# Mutating a minibinder against a DUF2513 domain-containing protein

Target, a DUF2513 domain-containing protein: MQNIELFDLYVGKVLTKLYESFPIKCEIYYKSDFLEVDENIMRGTLIWLKDSEFIKYDAIMPNSDLVTGAILSLKGLELLKQKPKTFQKSLGESLKVLANKGLDSAISKISNDILSYSYIFFSKLG

Starting binder: QSLVEELKEQQQDFKKQADDAIKQVRKKGKGKKIKKELQELQEITREVLAMFDKHIKLAKELAAAQ

Predicted starting complex, target first:
């Protein structure tokens, strides 16, 4: 699987988990919470999400799968609160349903749209 | 493989996964909670399929503009 495809999936999974816990900071054990992850890509995804101001965290531990103090930023929360005109639910609530049913292809597609196509798509949703 | 064909394959794969998930929810029973869960899943399935349709239409329009 290409790195960018895993990146899209991991973005969606991380955002969904933090959406479910918001506003309580959480500990992410990404090997047990998400199962069967590519560790290098997951760690890169977490760093990118923080650097892009979608999430906050205190630390990614160097010798384990633990991320401490993780929470959505304002930017991340407001993105997930947006409701596409064609959807009955917000992006966060929609991702929660899809993740609960293990519908990874839809999670990945929504994440891809948020990050690469989303300016036009989501601007027209509002 | 063209972008249009790739998007159609992704949509078909999602449809199959969603139909299987719907079948699993129906196996749980017929209670009010299960009926709500089924309705929610069917709704999001239609919405995601429509999202793919819009992207496929755009991809076709971009290809035809060349």
């Amino acid at each position: 699987m290409q790195n960018i495809e895993l990146f899209d999936l991991y973005v969606g999974k991380v955002l969904t988990k933090l959406y479910e816990s918001f506003p309580i900071k959480c500990e992410i054990y990404y090997k047990s919470d998400f199962l069967e992850v590519d560790e290098n890509i997951m760690r890169g995804t977490l760093i990118w999400l923080k650097d892009s101001e979608f999430i906050k965290y205190d630390a990614i531990m160097p010798n384990s799968d633990l991320v401490t103090g993780a929470i959505l930023s304002l930017k991340g929360l407001e993105l997930l609160k947006q409701k596409p005109k064609t959807f009955q639910k917000s992006l966060g609530e929609s991702l929660k349903v899809l993740a609960n049913k293990g519908l990874d292809s839809a999670i990945s597609k929504i994440s891809n749209d948020i990050l690469s196509y989303s300016y036009i798509f989501f601007s027209k949703l509002g | 493989q063209s972008l249009v064909e790739e998007l159609k394959e992704q949509q078909q794969d999602f449809k199959k996964q969603a139909d299987d998930a719907i079948k699993q929810v129906r196996k749980k029973g017929k209670g009010k909670k299960i009926k709500k869960e089924l309705q929610e899943l069917q709704e999001i399935t239609r919405e995601v399929l429509a999202m793919f349709d819009k992207h496929i239409k755009l991809a076709k329009e971009l290809a035809a503009a060349q």

All structures and binding changes here are computed predictions, not experimental observations.

## Candidate 1

In the modelled complex, the binder with Val25 to Trp, Glu37 to Asp and Val48 to Trp binds far less favorably than the starting design. Val48, in the second helix, originally rests against target Ala106, where tryptophan may not fit. Val25 and Glu37 both lie near target Lys101, and the shorter aspartate may miss Glu37's salt bridge to it. No reliable pose emerges to check either idea.

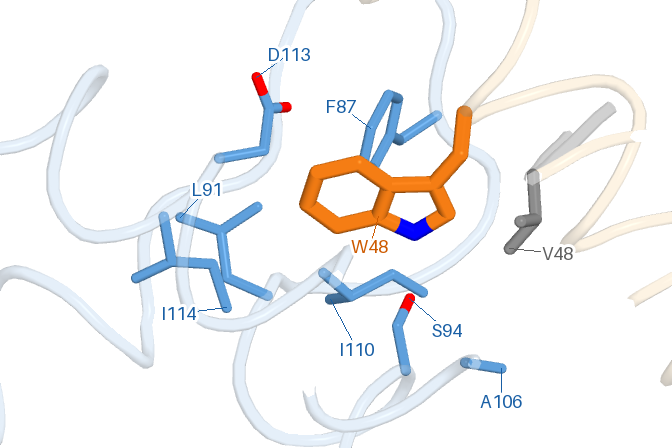
Binder Val48 to Trp near target Phe87, Ala106 and Ile110, with the old side chain gray, the new one orange and target residues blue. Throughout, dashed lines are the polar contacts of just the one model drawn; only those that persist from model to model count as bonds in the text.

## Candidate 2

Ala21 to Phe, Ile44 to Tyr and Phe52 to Asn: predicted binding deteriorates sharply versus the running best. Ile44 occupies a largely hydrophobic patch formed by target Phe87, Ser94 and Leu98, while Ala21 grazes target Lys101 and Leu103. Aromatic rings could crowd both sites, and asparagine could forfeit Phe52's packing against target Lys109, but the new pose is uncertain.

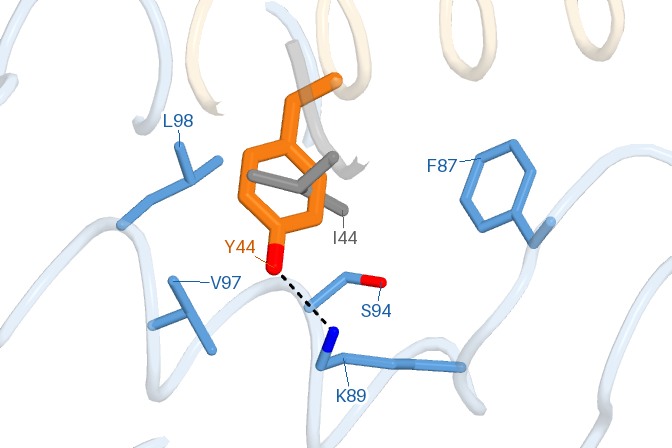
Binder Ile44 to Tyr near target Phe87, Ser94 and Leu98.

## Candidate 3

After Gln17 to Glu, Glu37 to Asp and Glu40 to Asp, the binder shows a large predicted loss in affinity. Glu37 and Glu40 originally form salt bridges with target Lys101 and Lys89. Aspartate keeps the charge but is one carbon shorter, so reach may matter. Without a dependable pose, this cannot be separated from the change at binder position 17.

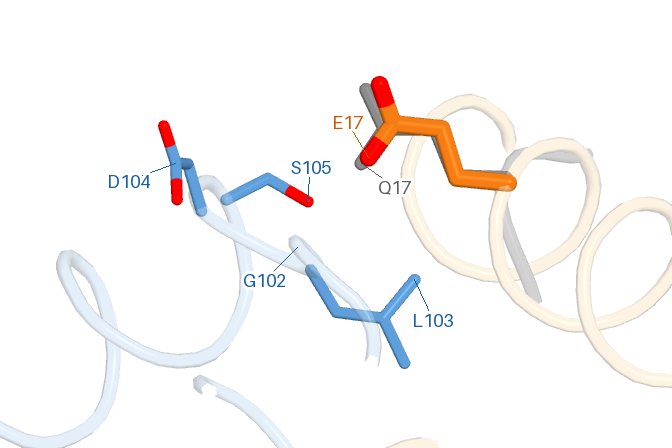
Binder Gln17 to Glu, overlaid on the earlier pose, near target Leu103, Asp104 and Ser105.

## Candidate 4

The combination of Glu37 to Gln, Ile44 to Lys and Met51 to Ile is worth a look, because it greatly impairs predicted binding. The binder cannot be placed with confidence. Plausible causes include burying a charge beside target Phe87 and Leu98, losing the salt bridge to target Lys101, and disturbing Met51's packing against target Lys109 and Ile110.

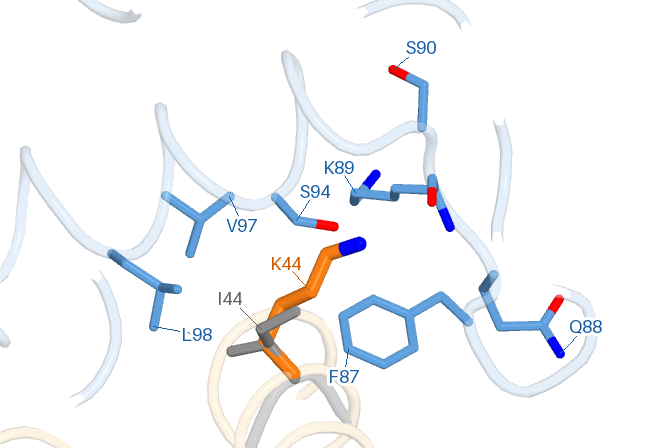
Binder Ile44 to Lys, overlaid on the earlier pose, near target Phe87, Val97 and Leu98.

## Candidate 5

The variant with Glu40 to Gln, Lys54 to Arg and His55 to Ser is predicted to be a far better binder, and becomes the running best. Arg54 hydrogen-bonds to target Thr86, where lysine has no lasting contact. Ser55 trades histidine's packing against target Lys109 and hydrogen bond to target Asp113 for a hydrogen bond to that lysine. Gln40 still lies against target Lys89 and Val97 but forms no salt bridge, and binder Leu41 stops packing against target Lys101. The new hydrogen bonds may outweigh these losses, though no mutation is isolated.

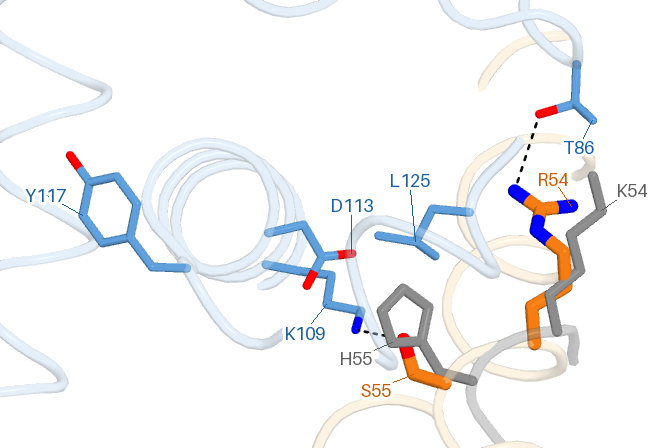
Binder His55 to Ser and Lys54 to Arg near target Thr86, Lys109 and Asp113.

## Candidate 6

The variant with Phe14 to Ile, Leu58 to Val and Glu61 to Asp is expected to lose much of its affinity. In the running best, Phe14 meets target Leu103 and Ala106, Leu58 meets target Ile120, and Glu61 has no persistent partner. Smaller, beta-branched side chains may leave those nonpolar surfaces uncovered, although the bound arrangement is unresolved.

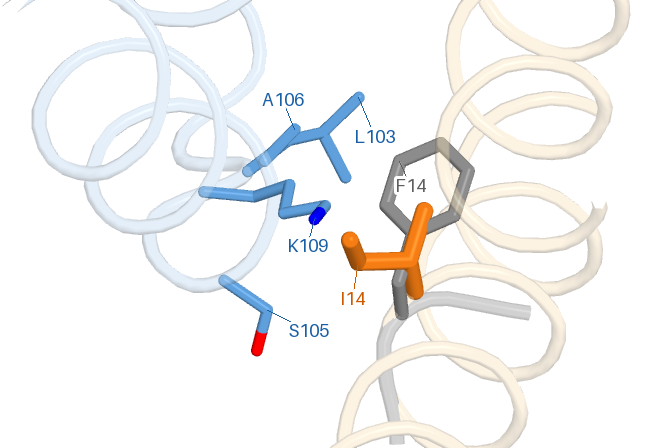
Binder Phe14 to Ile, overlaid on the earlier pose, near target Leu103 and Ala106.

## Candidate 7

In the modelled complex, the variant with Gln10 to Tyr, Gln40 to Tyr and Glu43 to Ala binds far less favorably than the running best. No trustworthy pose results. Gln10 only skims target Glu5 and Ser105, whereas Gln40 sits against target Lys89 and Val97. Tyrosine may be too bulky at either site, and alanine probably gives up Glu43's contact with target Gln88.

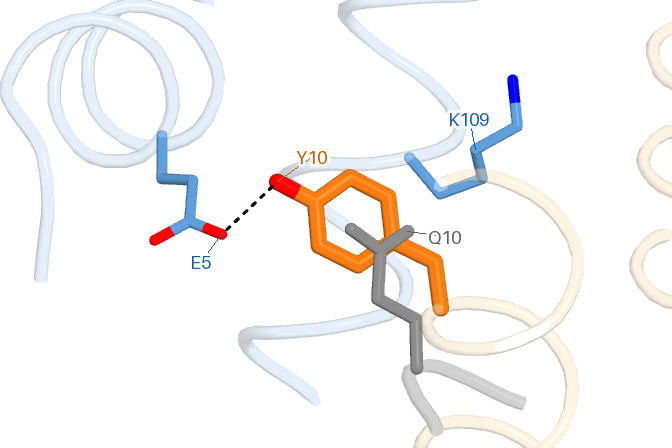
Binder Gln10 to Tyr near target Glu5 and Lys109.

## Candidate 8

Gln40 to Glu, Arg54 to Lys and Ser55 to Gln: computed binding falls steeply versus the running best. Lys54 loses arginine's hydrogen bond to target Thr86. Yet Glu40 regains its salt bridge with target Lys89, and Gln55 keeps the hydrogen bond to target Lys109 while adding one to target Asp113 and packing against target Phe121. These contacts do not explain so large a loss.

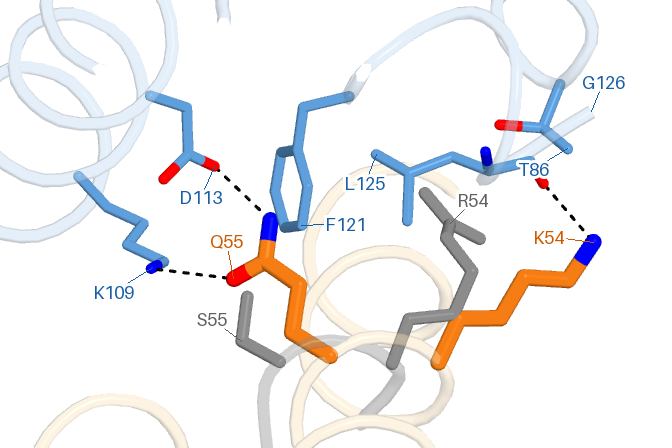
Binder Ser55 to Gln and Arg54 to Lys near target Thr86, Lys109, Asp113 and Phe121.

## Candidate 9

After Gln17 to Glu, Ile44 to Leu and Arg54 to Asn, the binder shows a predicted gain in affinity and becomes the running best. Glu17 keeps glutamine's hydrogen bond to target Ser105 and adds bonds to the backbone of target Asp104 and Ser105, a role suited to a carboxylate. Leu44 retains isoleucine's partners and also reaches target Val97. Together these may more than repay the loss of Arg54's bond to target Thr86 and Gln40's packing against target Lys89.

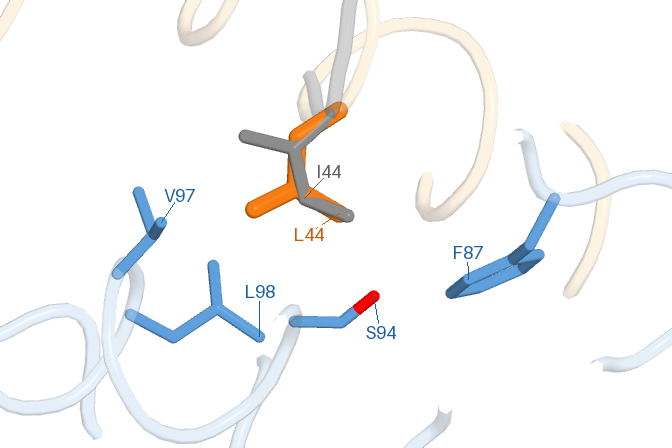
Binder Ile44 to Leu near target Phe87, Ser94, Val97 and Leu98.

## Candidate 10

The combination of Lys28 to Arg, Gln40 to Glu and Met51 to Leu merits a look, because it leaves predicted binding about level. The running best stays. Arg28 keeps a positive charge near target Lys101. Glu40 restores the salt bridge to target Lys89, and binder Leu41 again meets target Lys101. Leu51 keeps target Phe87 but loses methionine's contacts with target Lys109, Ile110 and Asp113, so gains and losses may cancel.

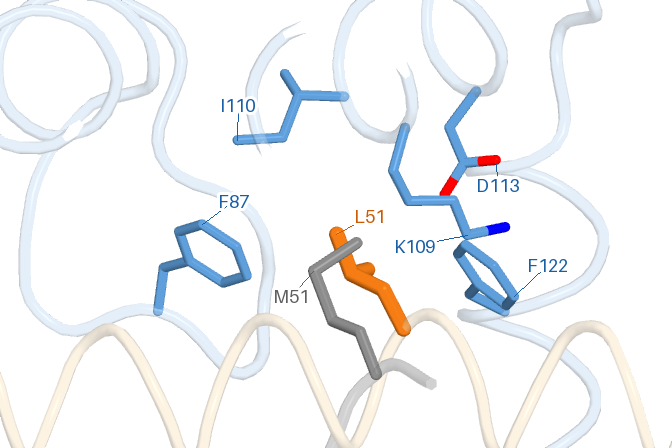
Binder Met51 to Leu near target Phe87, Lys109, Ile110 and Asp113.

## Candidate 11

The variant with Ala18 to Tyr, Glu43 to His and Ser55 to Tyr is predicted to be a much worse binder than the running best. Its placement is uncertain. Large rings may not fit where Ala18 brushes target Leu103 or where Ser55 hydrogen-bonds to target Lys109, and histidine may upset the packing against target Gln88.

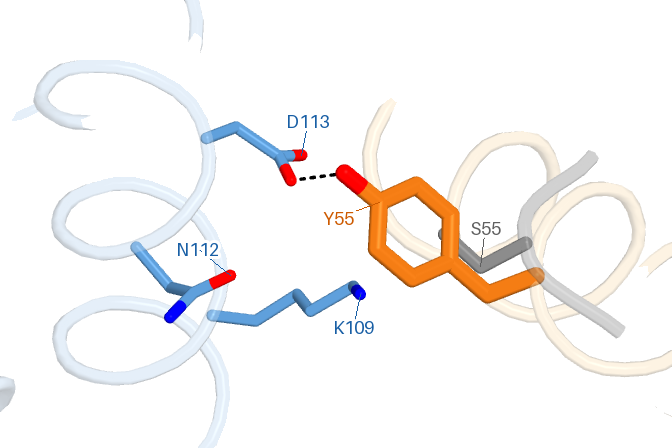
Binder Ser55 to Tyr near target Lys109, Asn112 and Asp113.

## Candidate 12

The variant with Lys30 to Ser, Gln39 to Lys and Glu43 to Gln is expected to roughly match the affinity of the running best, and is not carried forward. Binder positions 30, in the loop, and 39, in the second helix, have no stable target contact before or after. Gln43 rests against target Gln88 as glutamate does, suggesting that this contact needs no charge.

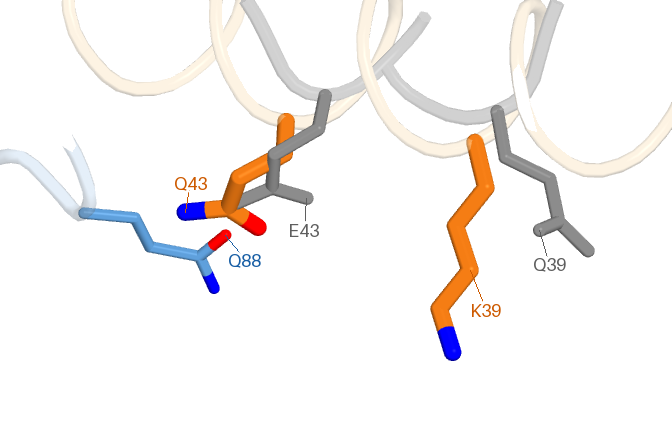
Binder Glu43 to Gln and Gln39 to Lys, shown with target Gln88.

## Candidate 13

In the modelled complex, the variant with Glu6 to Lys, Met51 to Leu and Leu58 to Gln binds more favorably and becomes the running best. Glu6, in the first helix, places a negative charge beside target Glu5, whereas Lys6 forms a salt bridge with it and hydrogen-bonds to target Gln2. Leu51 keeps target Phe87 and Lys109 but drops target Ile110 and Asp113. Neither residue at binder position 58 holds a steady contact here. The charge reversal is a plausible source of the gain, though it is not tested alone.

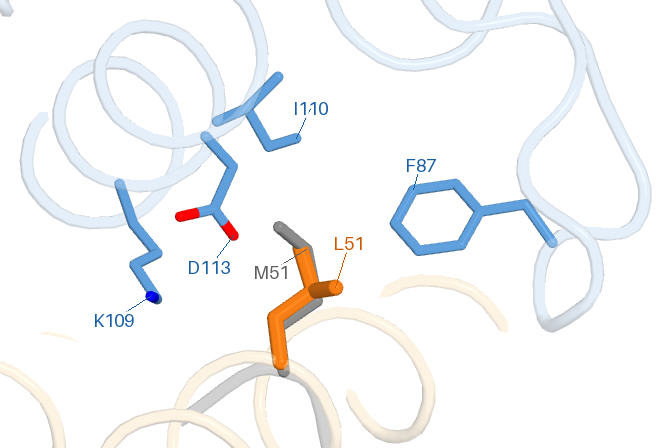
Binder Met51 to Leu near target Phe87, Lys109, Ile110 and Asp113.

## Candidate 14

Asp13 to Thr, Ala18 to Phe and Phe52 to Asp: predicted binding worsens greatly versus the running best, leaving no credible pose. Asp13 and Ala18 only graze target Ser105 and Leu103, respectively, and phenylalanine may crowd the latter. Aspartate complements the charge of target Lys109 but probably cannot replace the broad surface that Phe52 lays against it.

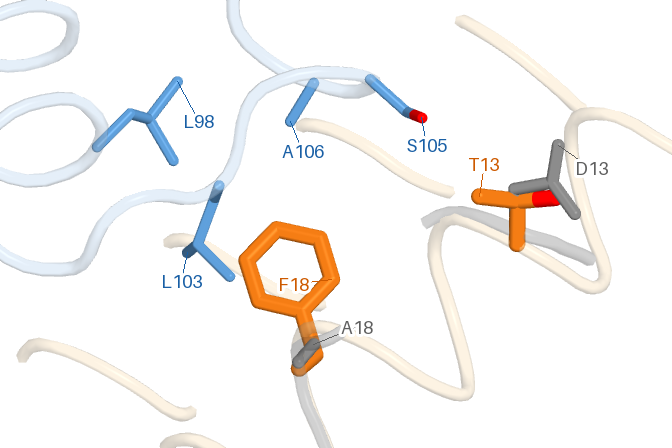
Binder Ala18 to Phe and Asp13 to Thr near target Leu103, Ser105 and Ala106.

## Candidate 15

After Phe14 to Asp, Glu17 to Asp and Val25 to Asn, the binder shows a large computed loss in affinity. The new contacts cannot be assigned reliably. Asp14 presumably gives up nonpolar packing against target Ala106, and Asp17 may fall short of the backbone at target Asp104 and Ser105. Val25 has only a glancing contact with target Lys101 to lose.

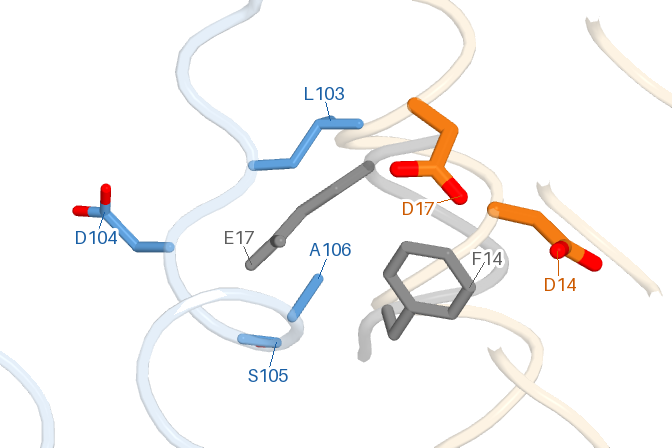
Binder Glu17 to Asp and Phe14 to Asp, overlaid on the earlier pose, near target Asp104, Ser105 and Ala106.

## Candidate 16

The combination of Glu17 to Val, Glu37 to Met and Glu43 to Asn is worth a look, because it severely weakens predicted binding. Although the pose is unsettled, valine cannot reproduce Glu17's hydrogen bonds to target Asp104 and Ser105, and methionine cannot form a salt bridge with target Lys101. The shorter Asn43 may also reach target Gln88 poorly.

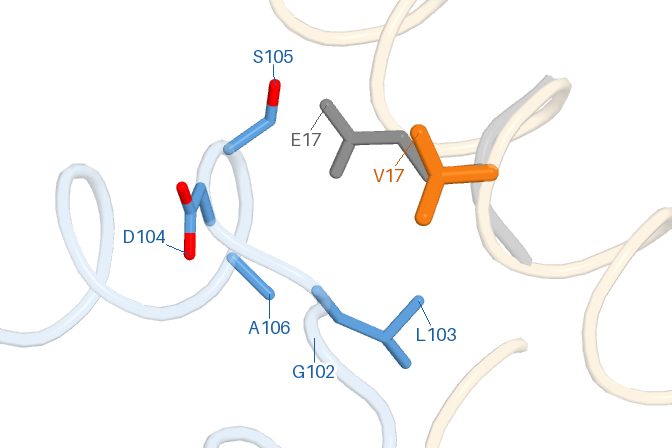
Binder Glu17 to Val, overlaid on the earlier pose, near target Asp104 and Ser105.

## The final design and what the target favors

The overall best is candidate 13, which builds on candidates 5 and 9: QSLVEKLKEQQQDFKKEADDAIKQVRKKGKGKKIKKELQQLQELTREVLALFDNSIKQAKELAAAQ

It carries Glu6 to Lys, Gln17 to Glu, Glu40 to Gln, Ile44 to Leu, Met51 to Leu, Lys54 to Asn, His55 to Ser and Leu58 to Gln. Its interface is confidently modelled, and its predicted binding is far better than that of the start.

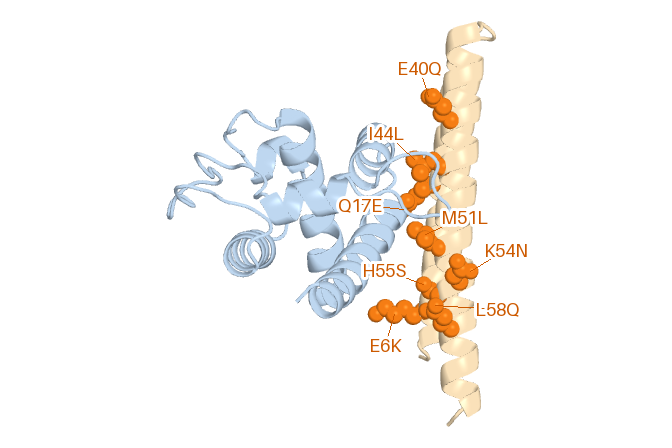
The final complex, with the target pale blue, the binder pale orange and side chains that differ from the start as orange spheres.

Because the mutations come in groups, preferences at single positions are inferences. The predictions favor a hydrophobic center on the binder: Leu44 against target Phe87, Val97 and Leu98, Phe14 and Val48 against target Ala106, Leu51 or methionine against target Phe87 and Lys109, and Phe52 against that same lysine.

Around this center, they favor binder Glu17 bonding to target Asp104 and Ser105, Glu47 bonding to the backbone of target Gln88, and a small polar Ser55 beside target Lys109. Opposite charges pair binder Lys6 with target Glu5 and binder Glu37 with target Lys101. Binder position 43 appears to accept glutamate or glutamine, and the salt bridge to target Lys89 seems dispensable.

The predictions disfavor candidates that put bulky aromatics at small interface positions such as binder 18, 21, 48 and 55, bring charged or polar side chains into binder 14, 44 or 52, or shorten the binder's glutamates at 17 and 37 or make them nonpolar.